# Designing a nanobody against a Streptomyces Sel1 repeat protein

The target is a Sel1 repeat family protein from Streptomyces, or possibly one domain of it. The site spans several helices and adjoining loops, and offers both hydrophobic and polar surface.

Target sequence: MSVPATPDAALWRLVRAAYDDGHPISMQDAARAAELGYVQGMVVYGIGLGNVGRDAEAEGWLRRSITHGDPMGSVALGTLYLDRGDLDEAERVIRPVAESGNAGAKEALAEIRQRRAARR

Starting nanobody (VHH): QVQLVESGGGLVQAGGSLRLSCAASRSLTSLYPMGWYRQAPGKQRELVADITFLGVTNYADSVKGRFTIARDNAKNTAYLQMNSLKPEDTAVYYCNARLFRRSSENLWGQGTQVTVSS

Predicted complex (target, then binder):
Amino acid sequence: MSVPATPDAALWRLVRAAYDDGHPISMQDAARAAELGYVQGMVVYGIGLGNVGRDAEAEGWLRRSITHGDPMGSVALGTLYLDRGDLDEAERVIRPVAESGNAGAKEALAEIRQRRAARR
Amino acid sequence: QVQLVESGGGLVQAGGSLRLSCAASRSLTSLYPMGWYRQAPGKQRELVADITFLGVTNYADSVKGRFTIARDNAKNTAYLQMNSLKPEDTAVYYCNARLFRRSSENLWGQGTQVTVSS
Repeated sequence: MSVPATPDAALWRLVRAAYDDGHPISMQDAARAAELGYVQGMVVYGIGLGNVGRDAEAEGWLRRSITHGDPMGSVALGTLYLDRGDLDEAERVIRPVAESGNAGAKEALAEIRQRRAARR
Repeated sequence: QVQLVESGGGLVQAGGSLRLSCAASRSLTSLYPMGWYRQAPGKQRELVADITFLGVTNYADSVKGRFTIARDNAKNTAYLQMNSLKPEDTAVYYCNARLFRRSSENLWGQGTQVTVSS
């Protein structure tokens, strides 16, 4: 878990509360956290971008979070791919996290497999 | 299978407050939002506020600064605090949750009436 080189203690606490517990954070604060390099901010902001239909931007931030090893970034990116119908890409990013025990990833993986079965 | 149970509506005078709750019947680990839409007679259903699993909020312009959305992930519950209520806030408020973008995963509550008298 990385702390950014440019400290902003109040923003960091907001991001952690959102990331850990789902406490409210605005899109503006989430964006600022992502832009300052807070990995959890990249995840939180990426999810918010996907929620409002800004999918290309969401993908960019979520891919960045994954380079830092954040498993929630992988779950979020996989969900974004699943929504687009990109089942192969969704499974590629979700499977390792699901195999490590992440409950959200397991749910996403089950959904991916269900959609594959339905296509057949 | 998953049910959304809404509560907290009612009649209130202008300037008053209400708090809506929406509890899901099971854990929702989807990264998609929970929140509220509202529909006044003769109007289209409109988004009021939603909040993602990781806390990112989204508000309609007409309610910013007056309404606050939050969620308690441990209780699978979202809350809408509605302050400084106006007669134009009168509507049926519907809780909504989206698990994935398939239509069968877009869940709605039965709706709760909010009436704001002048």

Residues are numbered sequentially along each chain, not by an antibody scheme. All structures and binding outcomes here come from computation, and none has been measured. Each design is made from, and compared with, the best so far, called the incumbent. Mutations are always in the binder.

1. What does Leu54→Lys do in CDR2? Result: predicted affinity falls sharply. Leu54 lies against target Tyr19, Val44 and Ile47, whereas the mutant cannot be placed reliably. The likely cost is putting a charge on a hydrophobic patch.

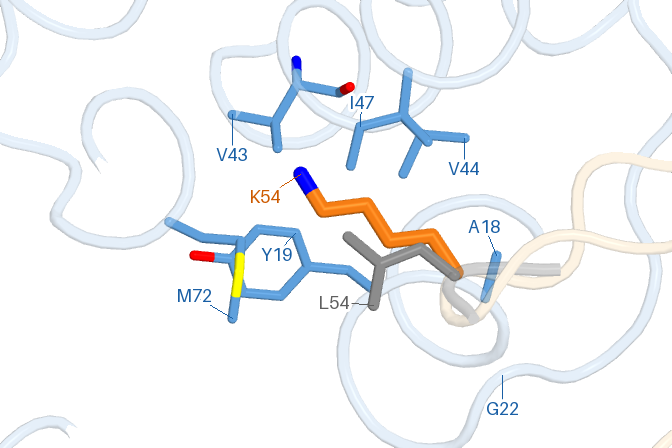
Leu54→Lys laid onto the earlier pose near target Tyr19, Val44 and Ile47, with the old side chain gray, the new one orange and target residues blue. These views use one predicted model apiece and draw its polar contacts as dashes; a bond that most other predictions lack is treated as absent in the text.

2. How does Thr29→Leu + Arg101→Asn, in CDR1 and CDR3, fare? Result: it is predicted to destabilize the complex greatly. Thr29 hydrogen-bonds to target Glu107, while Arg101 forms a salt bridge with target Asp55 and bonds to the backbone of target Gly50. No dependable pose emerges. Losing either the hydroxyl or the charge could be responsible.

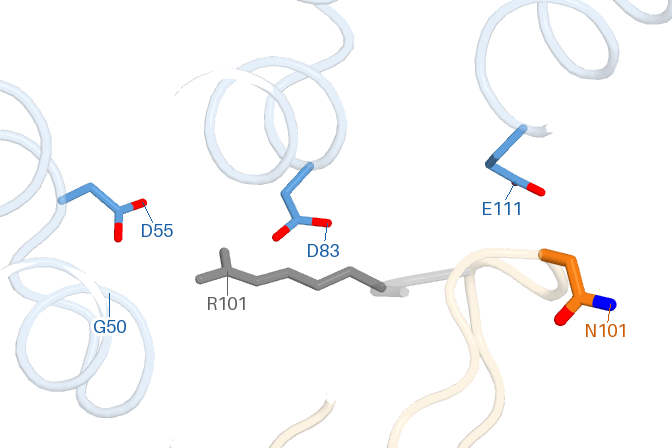
Arg101→Asn laid onto the earlier pose, with target Gly50, Asp55 and Asp83.

3. What follows from Gly55→His + Val56→Leu in CDR2? Result: the pair is expected to hurt badly. Gly55 makes a backbone-to-backbone hydrogen bond with target Ile25, and Val56 nestles among target Met27, Val44 and Gly48. The mutant's placement is uncertain, perhaps because one or both larger residues crowd this close approach.

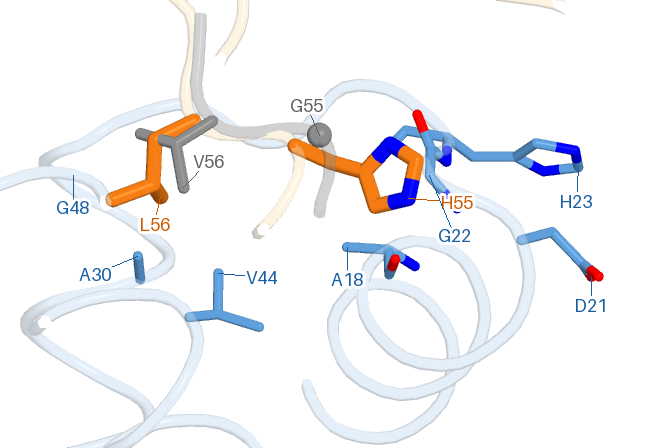
Gly55→His + Val56→Leu on the earlier pose, near target Gly22, His23, Val44 and Gly48.

4. What about aromatic rings in CDR2 and CDR3, with Val56→Phe + Arg102→Tyr? Result: predicted affinity falls steeply. Arg102 no longer sits by the like-charged target Arg115, but the valine's hydrophobic contacts are gone too. The binder shifts, and neither ring touches the target consistently. Phenylalanine may be too big for the valine's niche.

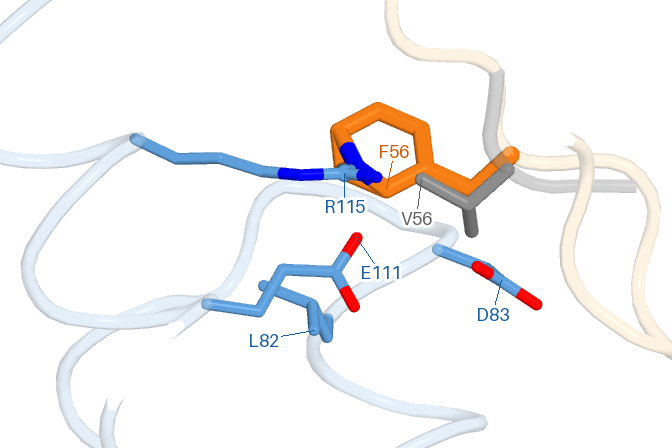
Val56→Phe, with the old binder laid onto the new pose, near target Leu82, Asp83, Glu111 and Arg115.

5. How does CDR1 take Ser30→Arg + Leu31→Trp? Result: the complex is predicted to be strongly destabilized. Ser30 has no lasting contact, but Leu31 rests on target Ile47, Val75 and Ala76. The mutant has no trustworthy pose. Tryptophan may overfill the space, though the arginine could also contribute.

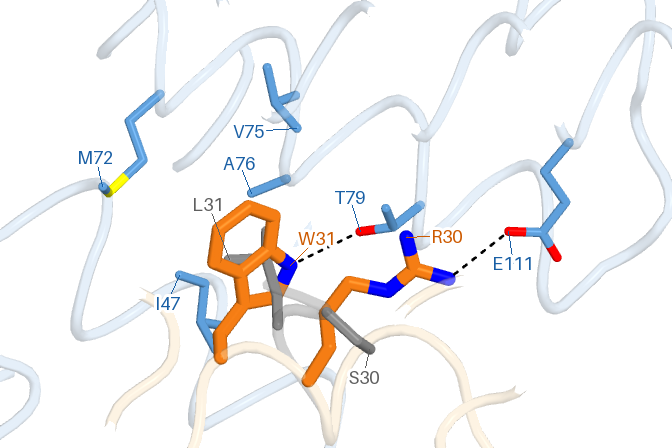
Ser30→Arg + Leu31→Trp, with target Ile47, Val75, Ala76 and Thr79.

6. What comes of Ile51→Met + Arg102→Lys, in CDR2 and CDR3? Result: predicted affinity falls a long way. Met51 keeps the contact with target Pro24, and Lys102 only grazes target Glu111 and Arg115. Binder Asn58 gains contact with target Val52, while binder Ala70 leaves target Pro24. These modest changes do not explain so large a loss.

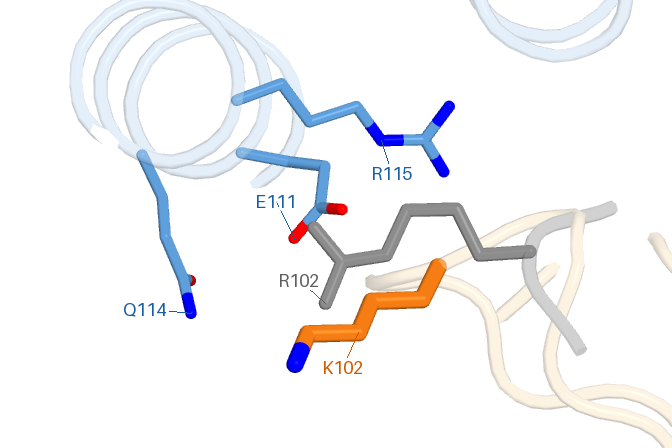
Arg102→Lys, with target Glu111, Gln114 and Arg115.

7. Does the extra carbon of Val56→Ile matter? Result: it is expected to hurt. Isoleucine retains target Met27, Val44 and Gly48 and also reaches target Ile25. An added contact need not mean a better fit, and this niche may already be full with valine.

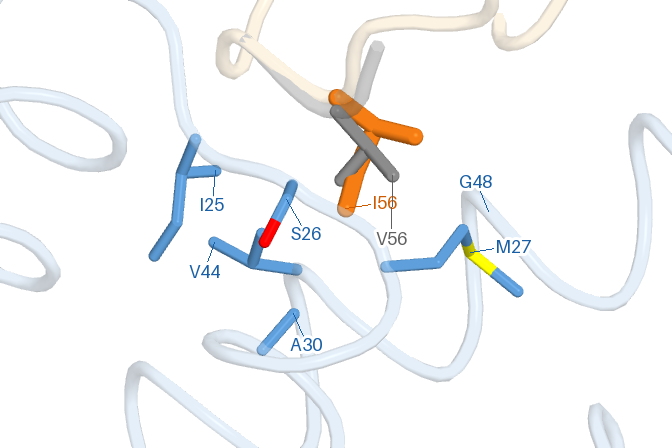
Val56→Ile among target Ile25, Met27, Val44 and Gly48.

8. What is the effect of Val56→Ser + Arg101→Lys? Result: the pair is predicted to destabilize the complex severely. No reliable pose is found. Serine would bring a hydroxyl to the hydrophobic niche, and lysine keeps arginine's charge without its hydrogen-bonding geometry, so either could be at fault.

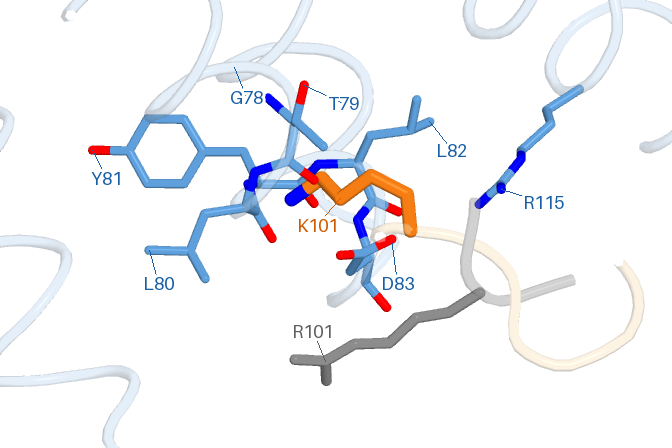
Arg101→Lys laid onto the earlier pose, near target Thr79, Leu82 and Asp83.

9. And Val56→Ala alone? Result: there is a large fall in predicted affinity. The binder has no well-defined placement, probably because a methyl group cannot span target Met27, Val44 and Gly48. Taken with isoleucine, this suggests a narrow size preference centred on valine.

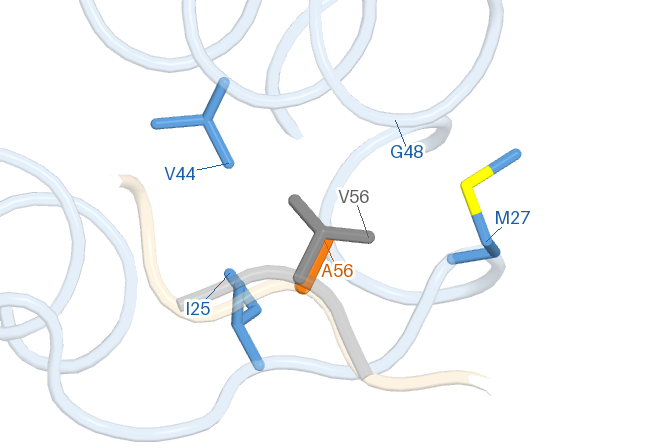
Val56→Ala on the earlier pose, with target Ile25, Met27, Val44 and Gly48.

10. What happens when Arg102→Glu reverses a CDR3 charge? Result: it is expected to hurt greatly. Arg102 lies near target Arg115, so a glutamate might seem a natural partner. Instead, the binder adopts a different pose, with Glu102 against target Ser26. Reasoning about a single charge pair holds only if the pose survives.

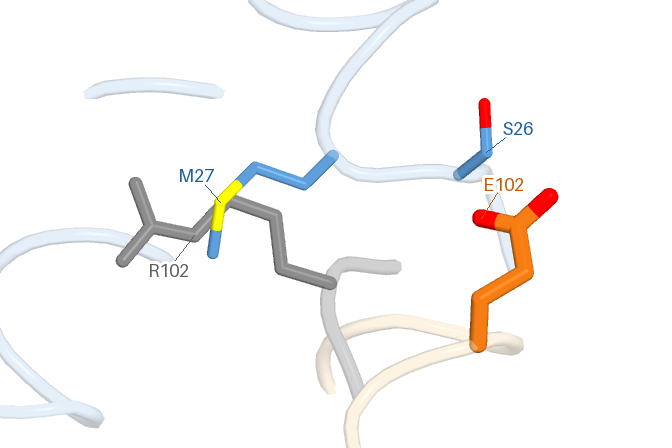
Arg102→Glu, with the old binder laid onto the new pose, beside target Ser26 and Met27.

11. How does Thr52→Asn perform in CDR2? Result: predicted affinity falls markedly. Threonine touches target Ile47 and Asn51, whereas asparagine hydrogen-bonds to the latter and gives up the former. The backbone of binder Leu31 also gains a bond to target Asn51, and binder Ala70 loses target Pro24. The new bonds apparently cannot replace the close packing.

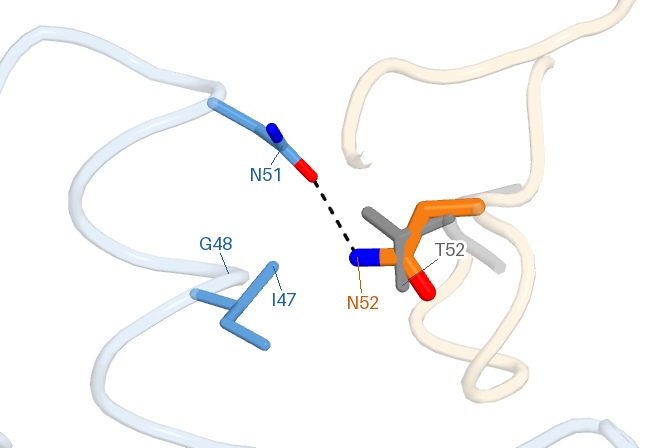
Thr52→Asn, with target Ile47, Gly48 and Asn51.

12. What does Pro33→Arg + Gly55→Phe do across CDR1 and CDR2? Result: it is predicted to destabilize the complex heavily. Pro33 sits against target Asn51, and Gly55 against the backbone of target Ile25. The mutant cannot be positioned with confidence, plausibly because at least one of these spots lacks room.

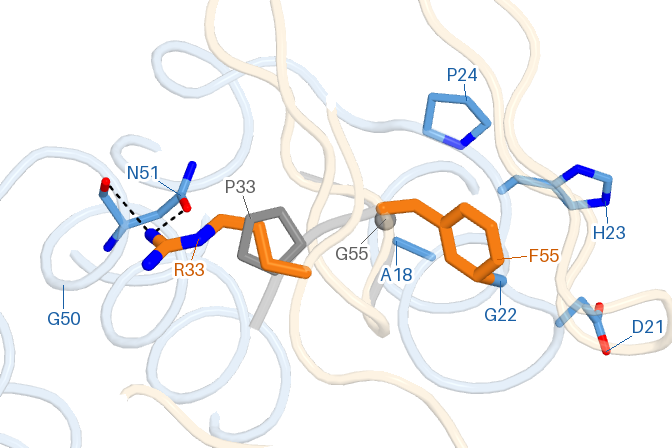
Pro33→Arg + Gly55→Phe, with target Gly22, His23, Pro24 and Asn51.

13. What follows from Leu99→Arg in CDR3? Result: predicted affinity rises, and this design becomes the incumbent. Leucine has no consistent partner, while arginine forms a salt bridge with target Glu111. The gain may come from engaging an acidic residue without sacrificing an existing contact, or partly from removing an idle hydrophobic side chain.

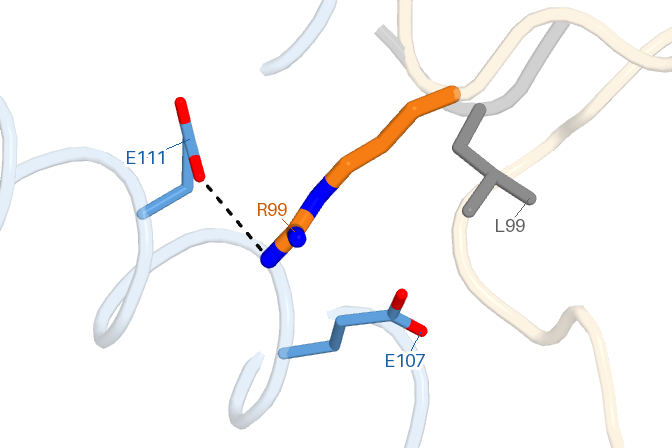
Leu99→Arg, with target Glu107 and Glu111.

14. How does Pro33→Ala + Phe53→Gly, in CDR1 and CDR2, fare? Result: the pair is predicted to stabilize the complex, and both mutations join Arg99 in the incumbent. Ala33 only brushes target Asn51, where proline rested, and position 53 skims target Gly22 before and after.

The larger changes lie elsewhere. Arg99 adds contact with target Thr79 and a salt bridge with target Asp83, though it nears target Arg115. Binder Thr29 loses its bond to target Glu107, and binder Phe100 leaves target Leu82 and Glu111. Smaller, more flexible residues may let the loops resettle, but neither mutation can be credited separately.

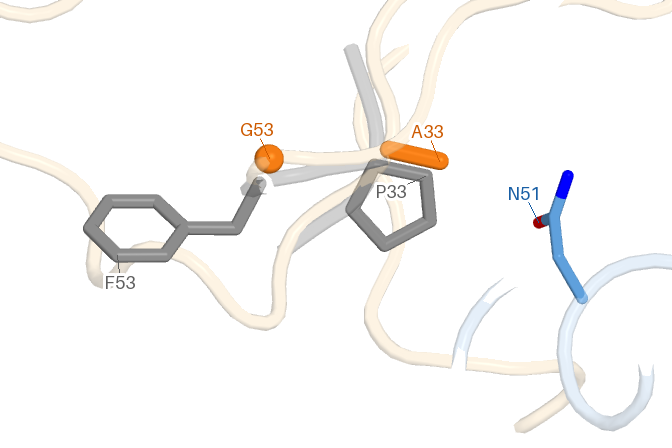
Pro33→Ala + Phe53→Gly, with target Asn51.

15. What about two amides, Gly55→Asn + Arg101→Gln? Result: predicted affinity falls far below the incumbent's. Asn55 keeps the backbone bond to target Ile25, bonds to the backbone of target Ala18, and touches target Gly22 and His23. Arg101 by now lies along target Asn51, Val52 and Gly53, bonding to the Val52 backbone, and glutamine hardly reaches that stretch. Binder Asn73 also loses its bond to the backbone of target Asp21. The losses seem to outweigh the gains.

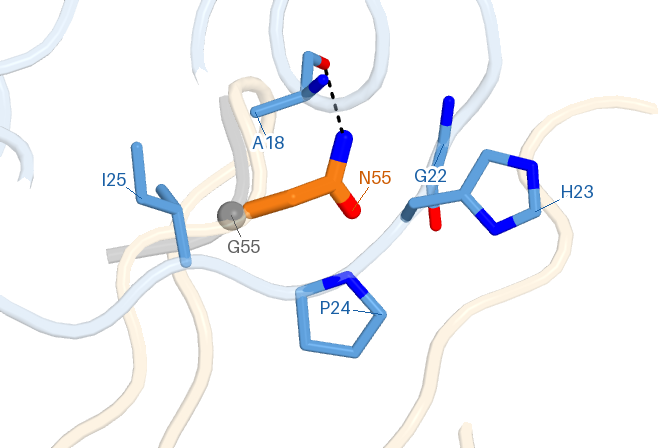
Gly55→Asn, with target Ala18, Gly22, His23 and Ile25.

16. How does CDR2 respond to Asp50→His + Ile51→Tyr? Result: the pair is expected to hurt severely. Asp50 hydrogen-bonds to target Asn51, and Ile51 leans on target Pro24. The mutant's pose is unresolved, and either ring could disturb these contacts.

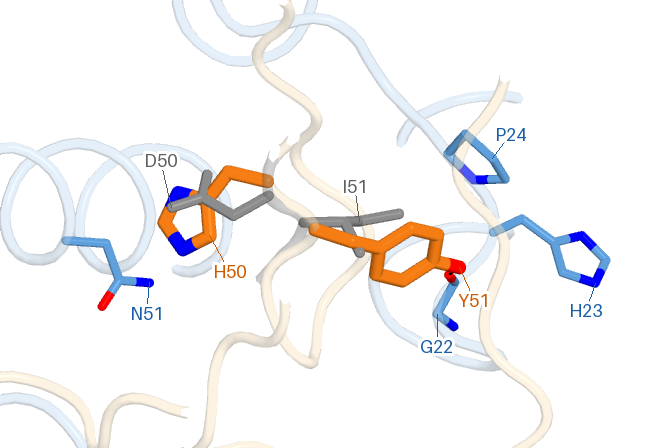
Asp50→His + Ile51→Tyr, with target Pro24 and Asn51.

17. What does Arg99→Gly do in CDR3? Result: predicted affinity is essentially unchanged, and the incumbent stays. The salt bridges to target Asp83 and Glu111 vanish, as does the possible repulsion from target Arg115. Binder Phe100 gains target Ala76 and binder Arg101 regains target Gly50 and Asp55, while binder Leu31 loses target Ile47. The neighbours appear to compensate, so the arginine looks dispensable in this background.

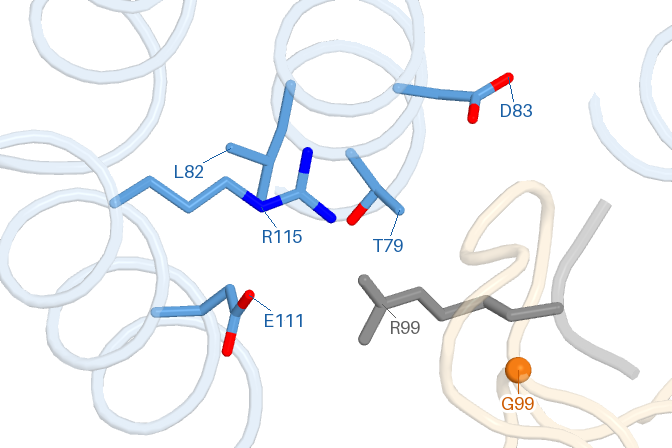
Arg99→Gly, with target Thr79, Asp83, Glu111 and Arg115.

The best overall is design 14, which carries Pro33→Ala + Phe53→Gly + Leu99→Arg. Its predicted affinity is far above the starting nanobody's, and its interface is modelled with confidence.

Final sequence: QVQLVESGGGLVQAGGSLRLSCAASRSLTSLYAMGWYRQAPGKQRELVADITGLGVTNYADSVKGRFTIARDNAKNTAYLQMNSLKPEDTAVYYCNARRFRRSSENLWGQGTQVTVSS

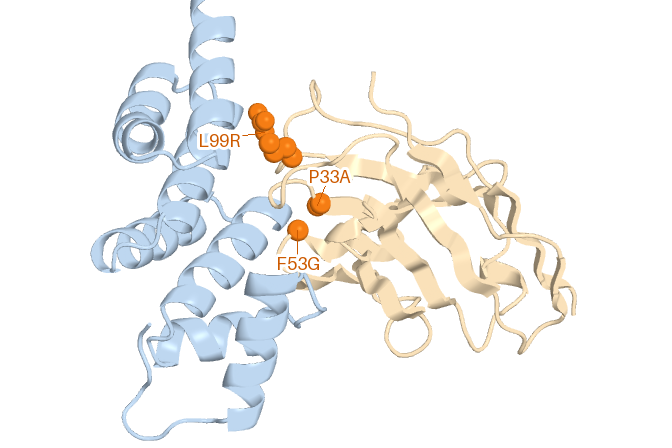
The whole final complex, with the target pale blue, the binder pale orange, and Pro33→Ala + Phe53→Gly + Leu99→Arg as orange spheres.

The predictions favor a binder anchored by CDR2. Single mutations support hydrophobic leucine over lysine at 54, threonine over asparagine at 52, and valine over both isoleucine and alanine at 56. Together these side chains cover the target helix from Val44 to Asn51, while the backbones of binder Gly55 and Thr57 pair with target Ile25. Binder Leu31 and Phe100 extend the hydrophobic contact across target Ile47 and Thr79.

The predictions also favor small residues at binder positions 33 and 53, taken together. At 99, arginine is preferred to leucine, although glycine does about as well once 33 and 53 are small. Binder Leu31, Asp50, Ile51, Gly55 and Arg101 are best kept, with the caution that each is changed only alongside another mutation. The moves expected to hurt are adding bulk where CDR2 fits closely, placing charge on the hydrophobic patch, trading packing for hydrogen bonds, and reversing the charge of binder Arg102.